# A helical minibinder against a Thermoactinomycetaceae GAF domain

A loop phenylalanine, flanked by an arginine and a glycine, is the landmark of this site on a GAF domain-containing protein from Thermoactinomycetaceae. The site also takes in a short helix and a pair of adjacent histidines. Structures and binding outcomes here are all computed, so experiments could tell a different story.

The target sequence: MRKTDLLDELRADIGVVSDRLEREVYSLYRFVIQTLHARVAGYRYVGIYLTSPGIFRCFFRAGNSTLSPVVRFGEGYFSLTAARGNVVREQVSGCTEVYVPFYRGHHLVGVIVVISDAPDIIDDEDIALFCELASLFETKVEGCNS

The starting minibinder, 90 residues long: GVEELLRMLRDLKDYLEKMLEKTDYKRKYYGERGDSGAEYYDYKYNLVEEIIRIVEELIEILEANPDDEYIVRKVEFRLYLLMQVAFQMQ

This is the structural model for those sequences.
Amino acid sequence: MRKTDLLDELRADIGVVSDRLEREVYSLYRFVIQTLHARVAGYRYVGIYLTSPGIFRCFFRAGNSTLSPVVRFGEGYFSLTAARGNVVREQVSGCTEVYVPFYRGHHLVGVIVVISDAPDIIDDEDIALFCELASLFETKVEGCNS
Amino acid sequence: GVEELLRMLRDLKDYLEKMLEKTDYKRKYYGERGDSGAEYYDYKYNLVEEIIRIVEELIEILEANPDDEYIVRKVEFRLYLLMQVAFQMQ
């Protein structure tokens, strides 16, 4: 299967699950993380960190990384992606690390993290998907009332 | 209003400049000793420097467009976000 077709299939599958999980944003986070890691070869690590006072705390992850489950504001790339309001993509030890923030209004809710096995696995197509997922999470967080 | 937003942006800039000075001292202190703390303060220094540049851009945009309600709201949104990031680092 071509990568473009795989990513389009993921969009469709995640969309279907998202529609079923109307009030269960945490379940959507877990599904997305598990699905990305399981289906895309070379996504060594996929995780979501959520904000708490002074820190980012890993909510859910799949795969392996050296990232701490608790990261202080000012540590690593988490605060940088949040301050820019945009994707941070860095080459670290021959791997690509991608950080994508998502918000409720002006409040930072969390960060999606994807780390590759090699420097050329993640490209603009992958990043476009991650940004779309961040937008999906923003929609669910704002529209999730009960 | 716009004058209050400009005051808040300038106050945030002053706060961040002081944080930059303290961070610079600590990264050099740990760096001279080969301490792993140097890495943390290197990242923090670069982050604070980046936020200062963003604040400077927001001041410029707001000063150039003080009557544009869309721009004023966008600057206000960015200010509160940047304050969240800056104050969480303390």

The binder's second helix runs along the target's Arg72–Gly76 segment and the helix from Ser79 to Arg84. Its third helix reaches target Phe73, Gly54 and Ala83, and the stretch from Tyr103 to Leu108. Each mutant is made from the running best, initially the starting design, and compared with it.

## Around the target's Phe73 loop and short helix

Q88F replaces a third-helix glutamine that lies against target Gly54 and Phe73 and hydrogen-bonds to the Gly54 backbone. With this mutation, the binder is predicted to bind less strongly. No reliable pose emerges, so I can only infer that a bulky ring is a poor substitute for an amide beside that backbone.

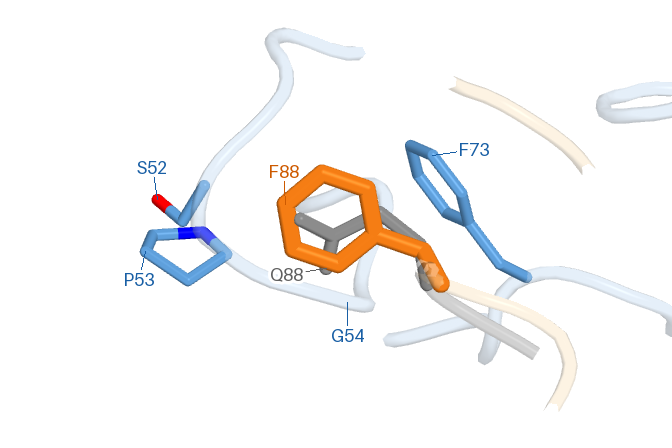
Q88F beside target Gly54 and Phe73, with the old side chain gray, the new one orange and target residues blue. In every panel, a dashed line is a polar contact in that particular model; the discussion ignores those that don't recur across predictions.

E50Y changes a second-helix glutamate that touches target Leu80 and forms a salt bridge with target Arg84. The predicted call is that binding is flat. Tyrosine keeps the Leu80 contact and hydrogen-bonds to the arginine, while binder Phe77 loses target Gly105. One polar interaction may simply stand in for the other, and the glutamate stays.

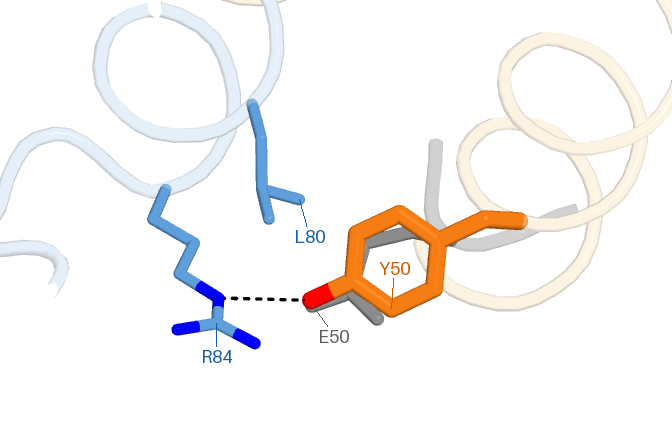
E50Y with target Leu80 and Arg84.

Y40F removes the hydroxyl from a second-helix ring resting on target Arg72 and Glu75. The mutation doesn't move modelled binding and is not kept. Phenylalanine touches the same residues, which suggests that the ring does the useful work.

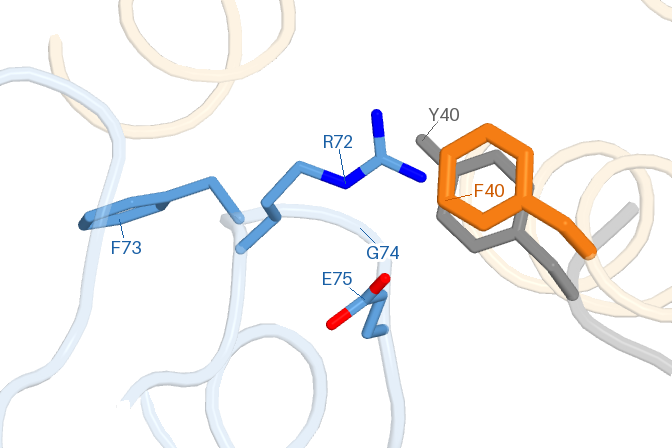
Y40F along target Arg72 to Glu75.

K44S shortens a second-helix lysine that only grazes target Gly74. The binder carrying it matches the running best in predicted binding. Serine's contact with that glycine is just as marginal, so there is probably little to lose or gain. The lysine remains.

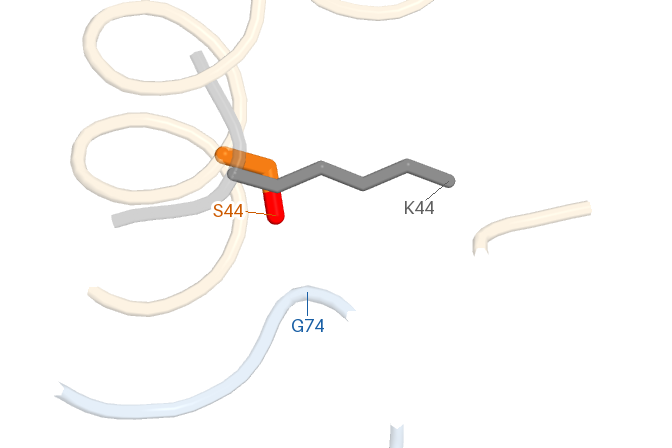
K44S near target Gly74.

R78Y replaces a third-helix arginine that hydrogen-bonds to the backbone of target Ala83. Set against the running best, this mutant is predicted to be a far weaker binder. It cannot be placed on the target with confidence. A rigid, neutral ring may be ill suited to the end of the target helix, where exposed carbonyls would welcome a flexible, positively charged donor.

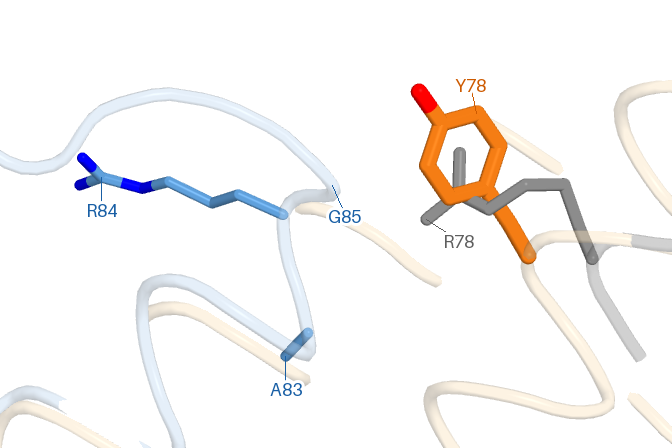
R78Y with target Ala83, Arg84 and Gly85.

Q88L puts leucine in place of the glutamine that contacts target Gly54 and Phe73. Changed this way, the binder is expected to bind far less strongly. There is no trustworthy pose to inspect. Leucine is close to glutamine in size, however, so lost polarity seems a likelier cause than bulk.

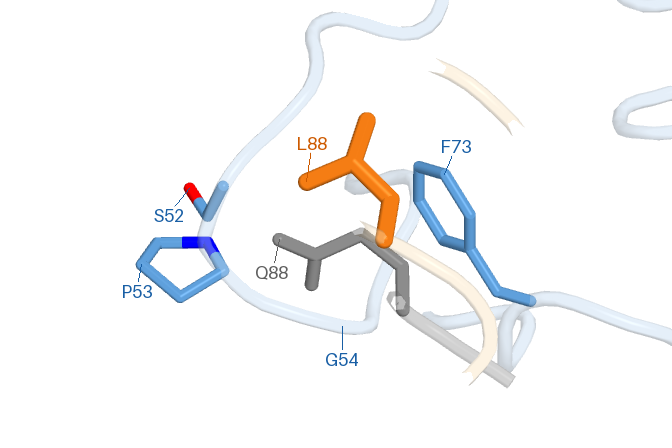
Q88L with target Ser52, Pro53, Gly54 and Phe73.

Q88N keeps the amide that reaches the target's Gly54 backbone but shortens its stalk by one carbon. Computed binding comes out level. The pose shifts, and asparagine touches target Phe73 and bonds to that residue's backbone instead. The binder gains contacts with target Ala83, His106 and His107 while losing others with Arg72, Glu75 and Ser79. A shorter amide can apparently find another partner, though Gln88 stays in the running best.

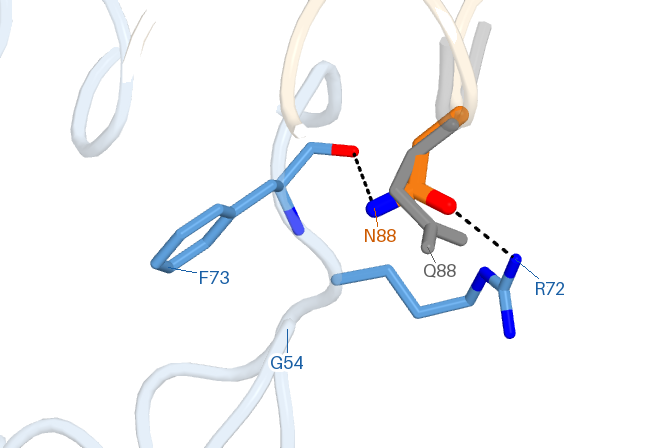
Q88N near target Gly54, Arg72 and Phe73, with the old binder laid onto the new pose.

Q88Y offers a ring with a hydroxyl where the glutamine meets target Gly54 and Phe73. The mutation impairs predicted binding, and the pose is uncertain. Being able to hydrogen-bond seems insufficient here, perhaps because the polar group must sit on a compact side chain to fit.

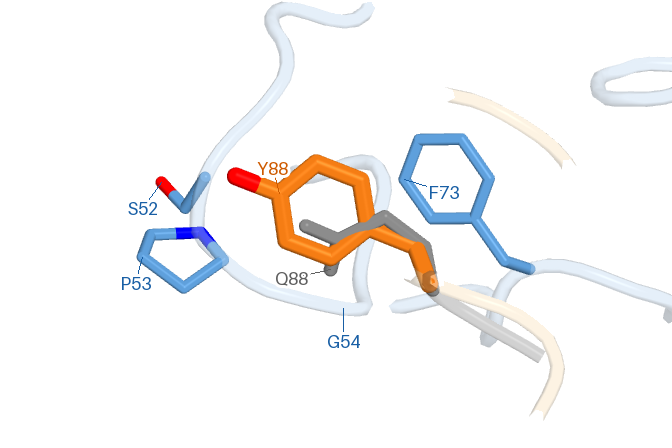
Q88Y beside target Ser52 to Gly54 and Phe73.

## The target's histidine pair and its Arg72–Gly76 edge

Q84D changes a third-helix glutamine that leans on target Leu108 and hydrogen-bonds to its backbone. This mutant performs about as well as the running best in modelled binding and is not carried forward. Aspartate only brushes target His106, His107 and Leu108, while binder Leu81 picks up target Ala83. The glutamine's contacts therefore look dispensable, or at least easily offset.

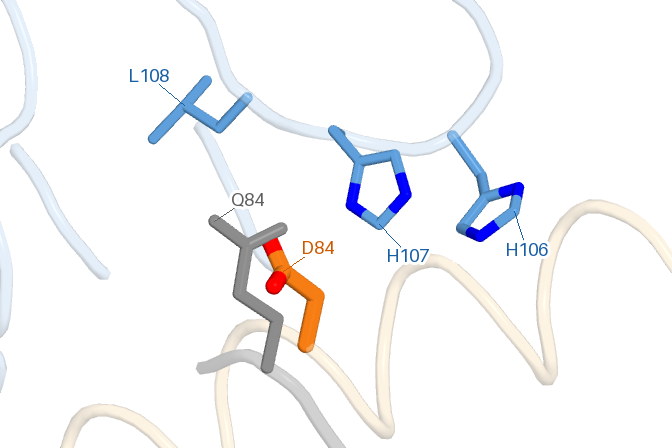
Q84D with target His106, His107 and Leu108.

Y43E puts an acid in place of a second-helix tyrosine lying over target Gly76. The mutant is a stronger binder in the prediction and becomes the running best. Glutamate hydrogen-bonds to the Gly76 backbone and contacts target Glu75, despite their like charges. Binder Tyr40 gains a hydrogen bond to the target's Phe73 backbone, while binder Phe77 loses target Gly105 and binder Arg78 loses its bond to target Ala83. The new bonds to the loop plausibly outweigh both the repulsion and those losses.

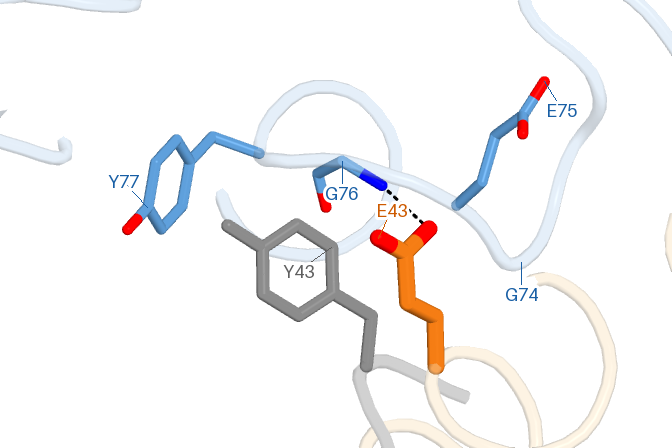
Y43E along target Gly74 to Tyr77.

F77Y adds a hydroxyl to the third-helix ring that sits against target His106. With this addition, the binder is predicted to hold the target less strongly. Tyrosine touches both His106 and His107, and the pose shifts. Binder Ile54 and Arg73 gain contacts, but binder Tyr40 loses its hold on target Arg72, Phe73 and Glu75. My reading is that accommodating the hydroxyl costs the binder its grip elsewhere.

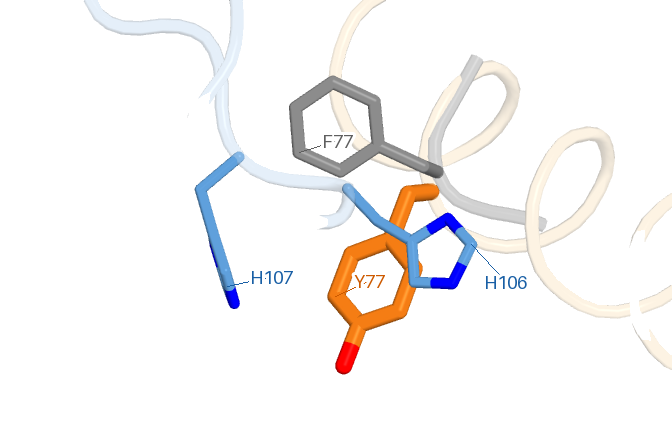
F77Y at target His106 and His107, with the old binder laid onto the new pose.

G37E adds a side chain at a second-helix glycine that has no consistent contact with the target. Predicted binding is up by a large margin, and the mutation joins Y43E in the running best. The glutamate forms a salt bridge with target Arg72, and binder Tyr40 now also touches target Gly74. The charge pair probably anchors this end of the interface, and replacing glycine may steady the helix too.

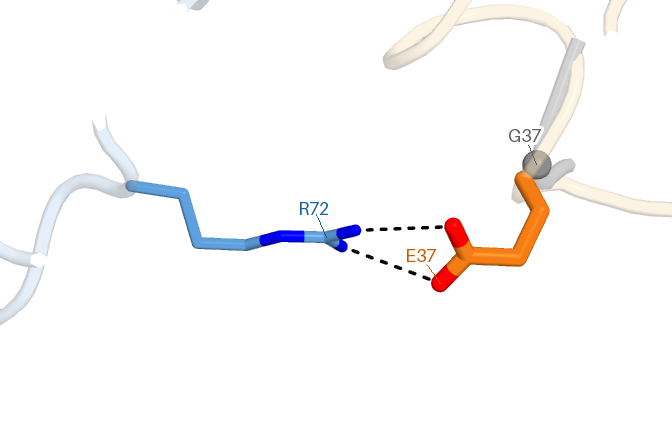
G37E with target Arg72.

Q84D returns in this new background, where the glutamine contacts target His107 and Leu108, hydrogen-bonding to the histidine and to the leucine's backbone. The mutation leaves computed binding about where it is, so glutamine stays. Aspartate makes both hydrogen bonds without the packing, and binder Leu81 again gains target Ala83. Close packing at position 84 seems to matter little.

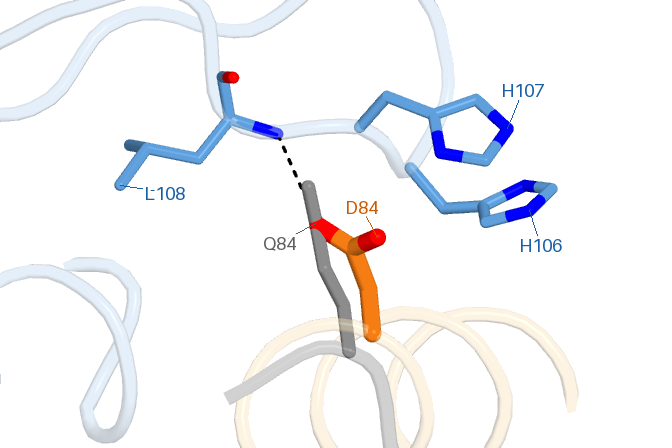
Q84D beside target His106 to Leu108.

F77T swaps the ring, now touching target Gly105 and His106, for a small branched side chain. The resulting binder keeps pace with the running best in the prediction but does not replace it. Threonine still reaches His106. Binder Arg78 regains its bond to target Ala83, while binder Val85 loses contact with that alanine. An aromatic ring appears unnecessary here, and shrinking it is better tolerated than extending it.

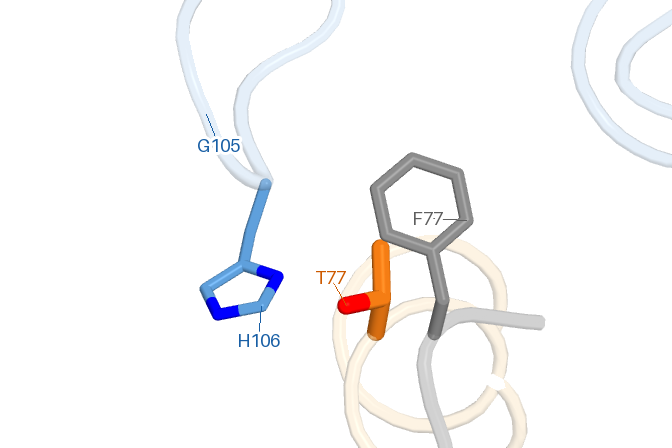
F77T with target Gly105 and His106.

L81Q makes a polar residue of the third-helix leucine lying against target Tyr103 and His106. Compared with the running best, this mutant is predicted to bind more tightly, and it is carried forward with G37E/Y43E. Glutamine keeps both neighbors. Binder Arg78 recovers its bond to target Ala83 and binder Val85 loses its contact there, but F77T makes the same trade without benefit. The contacts thus leave the gain unexplained, though an amide may suit these partly polar rings.

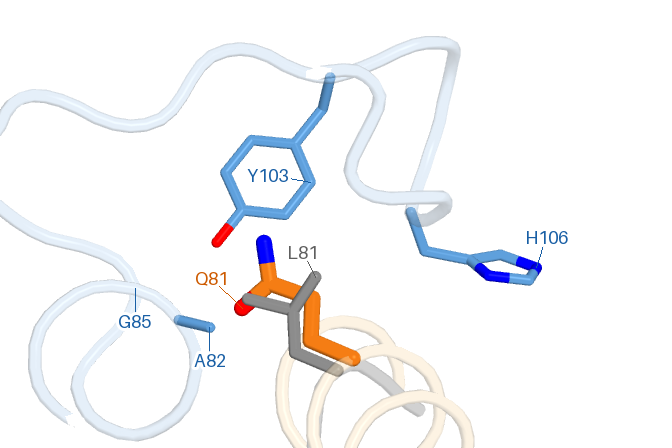
L81Q among target Ala82, Gly85, Tyr103 and His106.

## The target's Ser79–Arg84 helix and neighboring loops

R78K keeps the charge of an arginine that now hydrogen-bonds to the backbones of target Ala83 and Arg84. With lysine there, the binder is expected to bind less strongly. Lysine bonds to the same residues, so the contacts do not account for the drop. Arginine's broad, planar guanidinium may offer a geometry that neither lysine nor tyrosine can match.

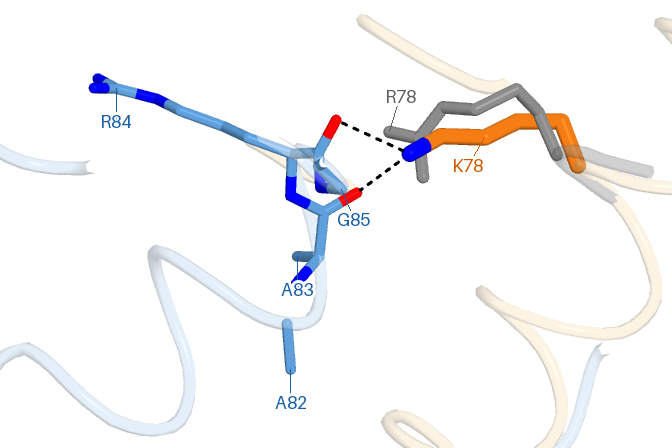
R78K along target Ala82 to Gly85.

Y40F now alters a tyrosine that hydrogen-bonds to the target's Phe73 backbone as well as covering Arg72, Gly74 and Glu75. Modelled binding is flat, and tyrosine is retained. Phenylalanine gives up the hydrogen bond but preserves the packing, which again points to the ring as the part that counts.

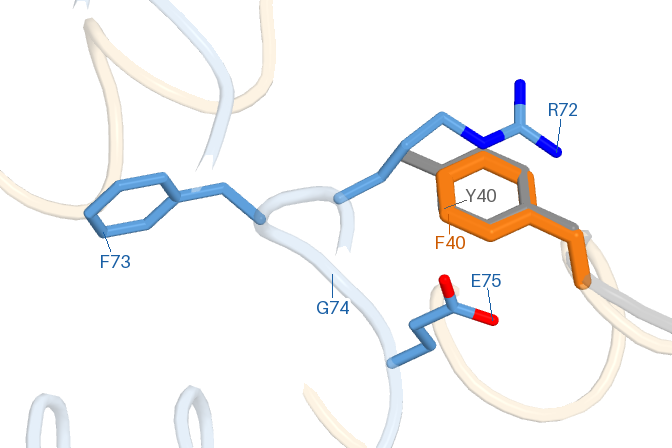
Y40F with target Arg72, Phe73, Gly74 and Glu75.

L47H replaces a second-helix leucine nestled against target Gly74, Ser79 and Leu80. The mutation weakens predicted binding. Histidine keeps those neighbors, adds target Glu75 and hydrogen-bonds to Ser79. The extra contacts presumably fail to repay the cost of stripping water from a polar ring in a spot that suits leucine.

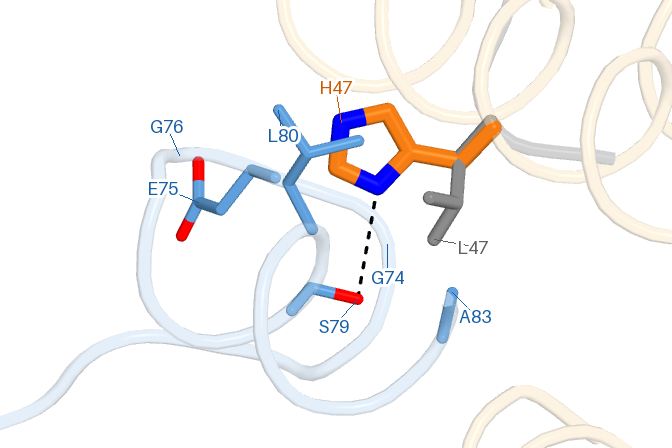
L47H among target Gly74, Glu75, Ser79 and Leu80.

Q88L is tried on G37E/Y43E/L81Q, where the glutamine still bonds to the target's Gly54 backbone and touches Phe73. This binder falls short of the running best in computed binding. Leucine remains against Phe73 but cannot make the hydrogen bond, supporting the idea that this position needs a compact polar group.

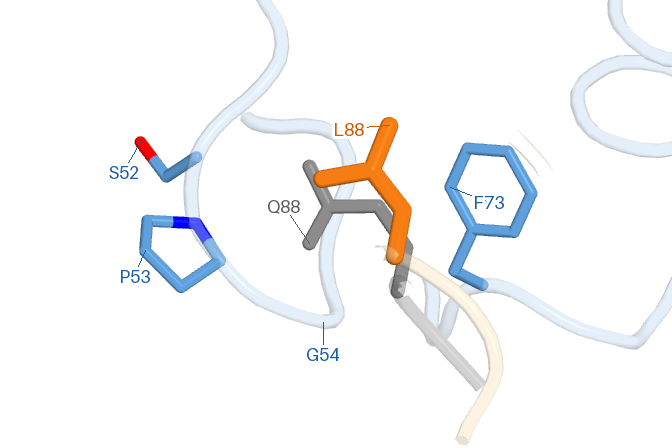
Q88L near target Gly54 and Phe73.

## The whole interface

The best design overall is G37E/Y43E/L81Q, predicted to bind far better than the start, with a confidently modelled interface.

Its sequence: GVEELLRMLRDLKDYLEKMLEKTDYKRKYYGERGDSEAEYYDEKYNLVEEIIRIVEELIEILEANPDDEYIVRKVEFRLYQLMQVAFQMQ

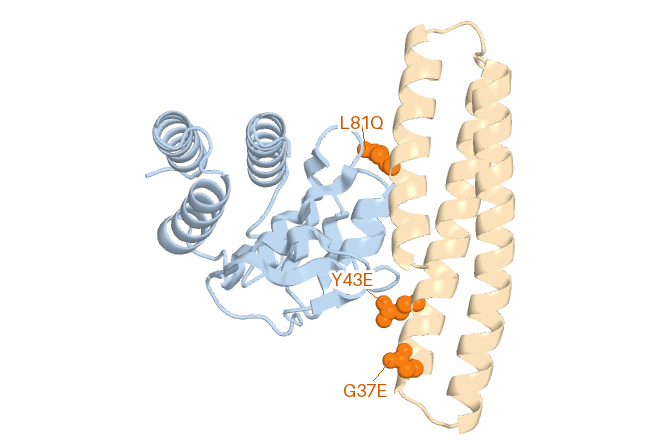
The whole final complex, with the target pale blue, the binder pale orange and the G37E/Y43E/L81Q side chains as orange spheres.

On the binder's second helix, the predictions favor glutamate at 37 to pair with target Arg72, and glutamate at 43 to reach the backbone of target Gly76. Position 40 covers the same edge equally well with tyrosine or phenylalanine, and position 47 prefers leucine to histidine against the target helix. Serine at 44 and tyrosine at 50 are tolerated without predicted gain.

On the third helix, they favor arginine at 78 for the backbone of target Ala83 and Arg84, glutamine at 81 beside target Tyr103 and His106, and a compact amide at 88 near target Gly54 and Phe73. Threonine at 77 and aspartate at 84 are accepted. The substitutions to avoid, on these predictions, are leucine or an aromatic ring at 88, lysine or tyrosine at 78, tyrosine at 77 and histidine at 47. Much of what this target offers is backbone, and the modelled interface does best when polar side chains of the right shape reach it while the leucine packing at 47 is preserved.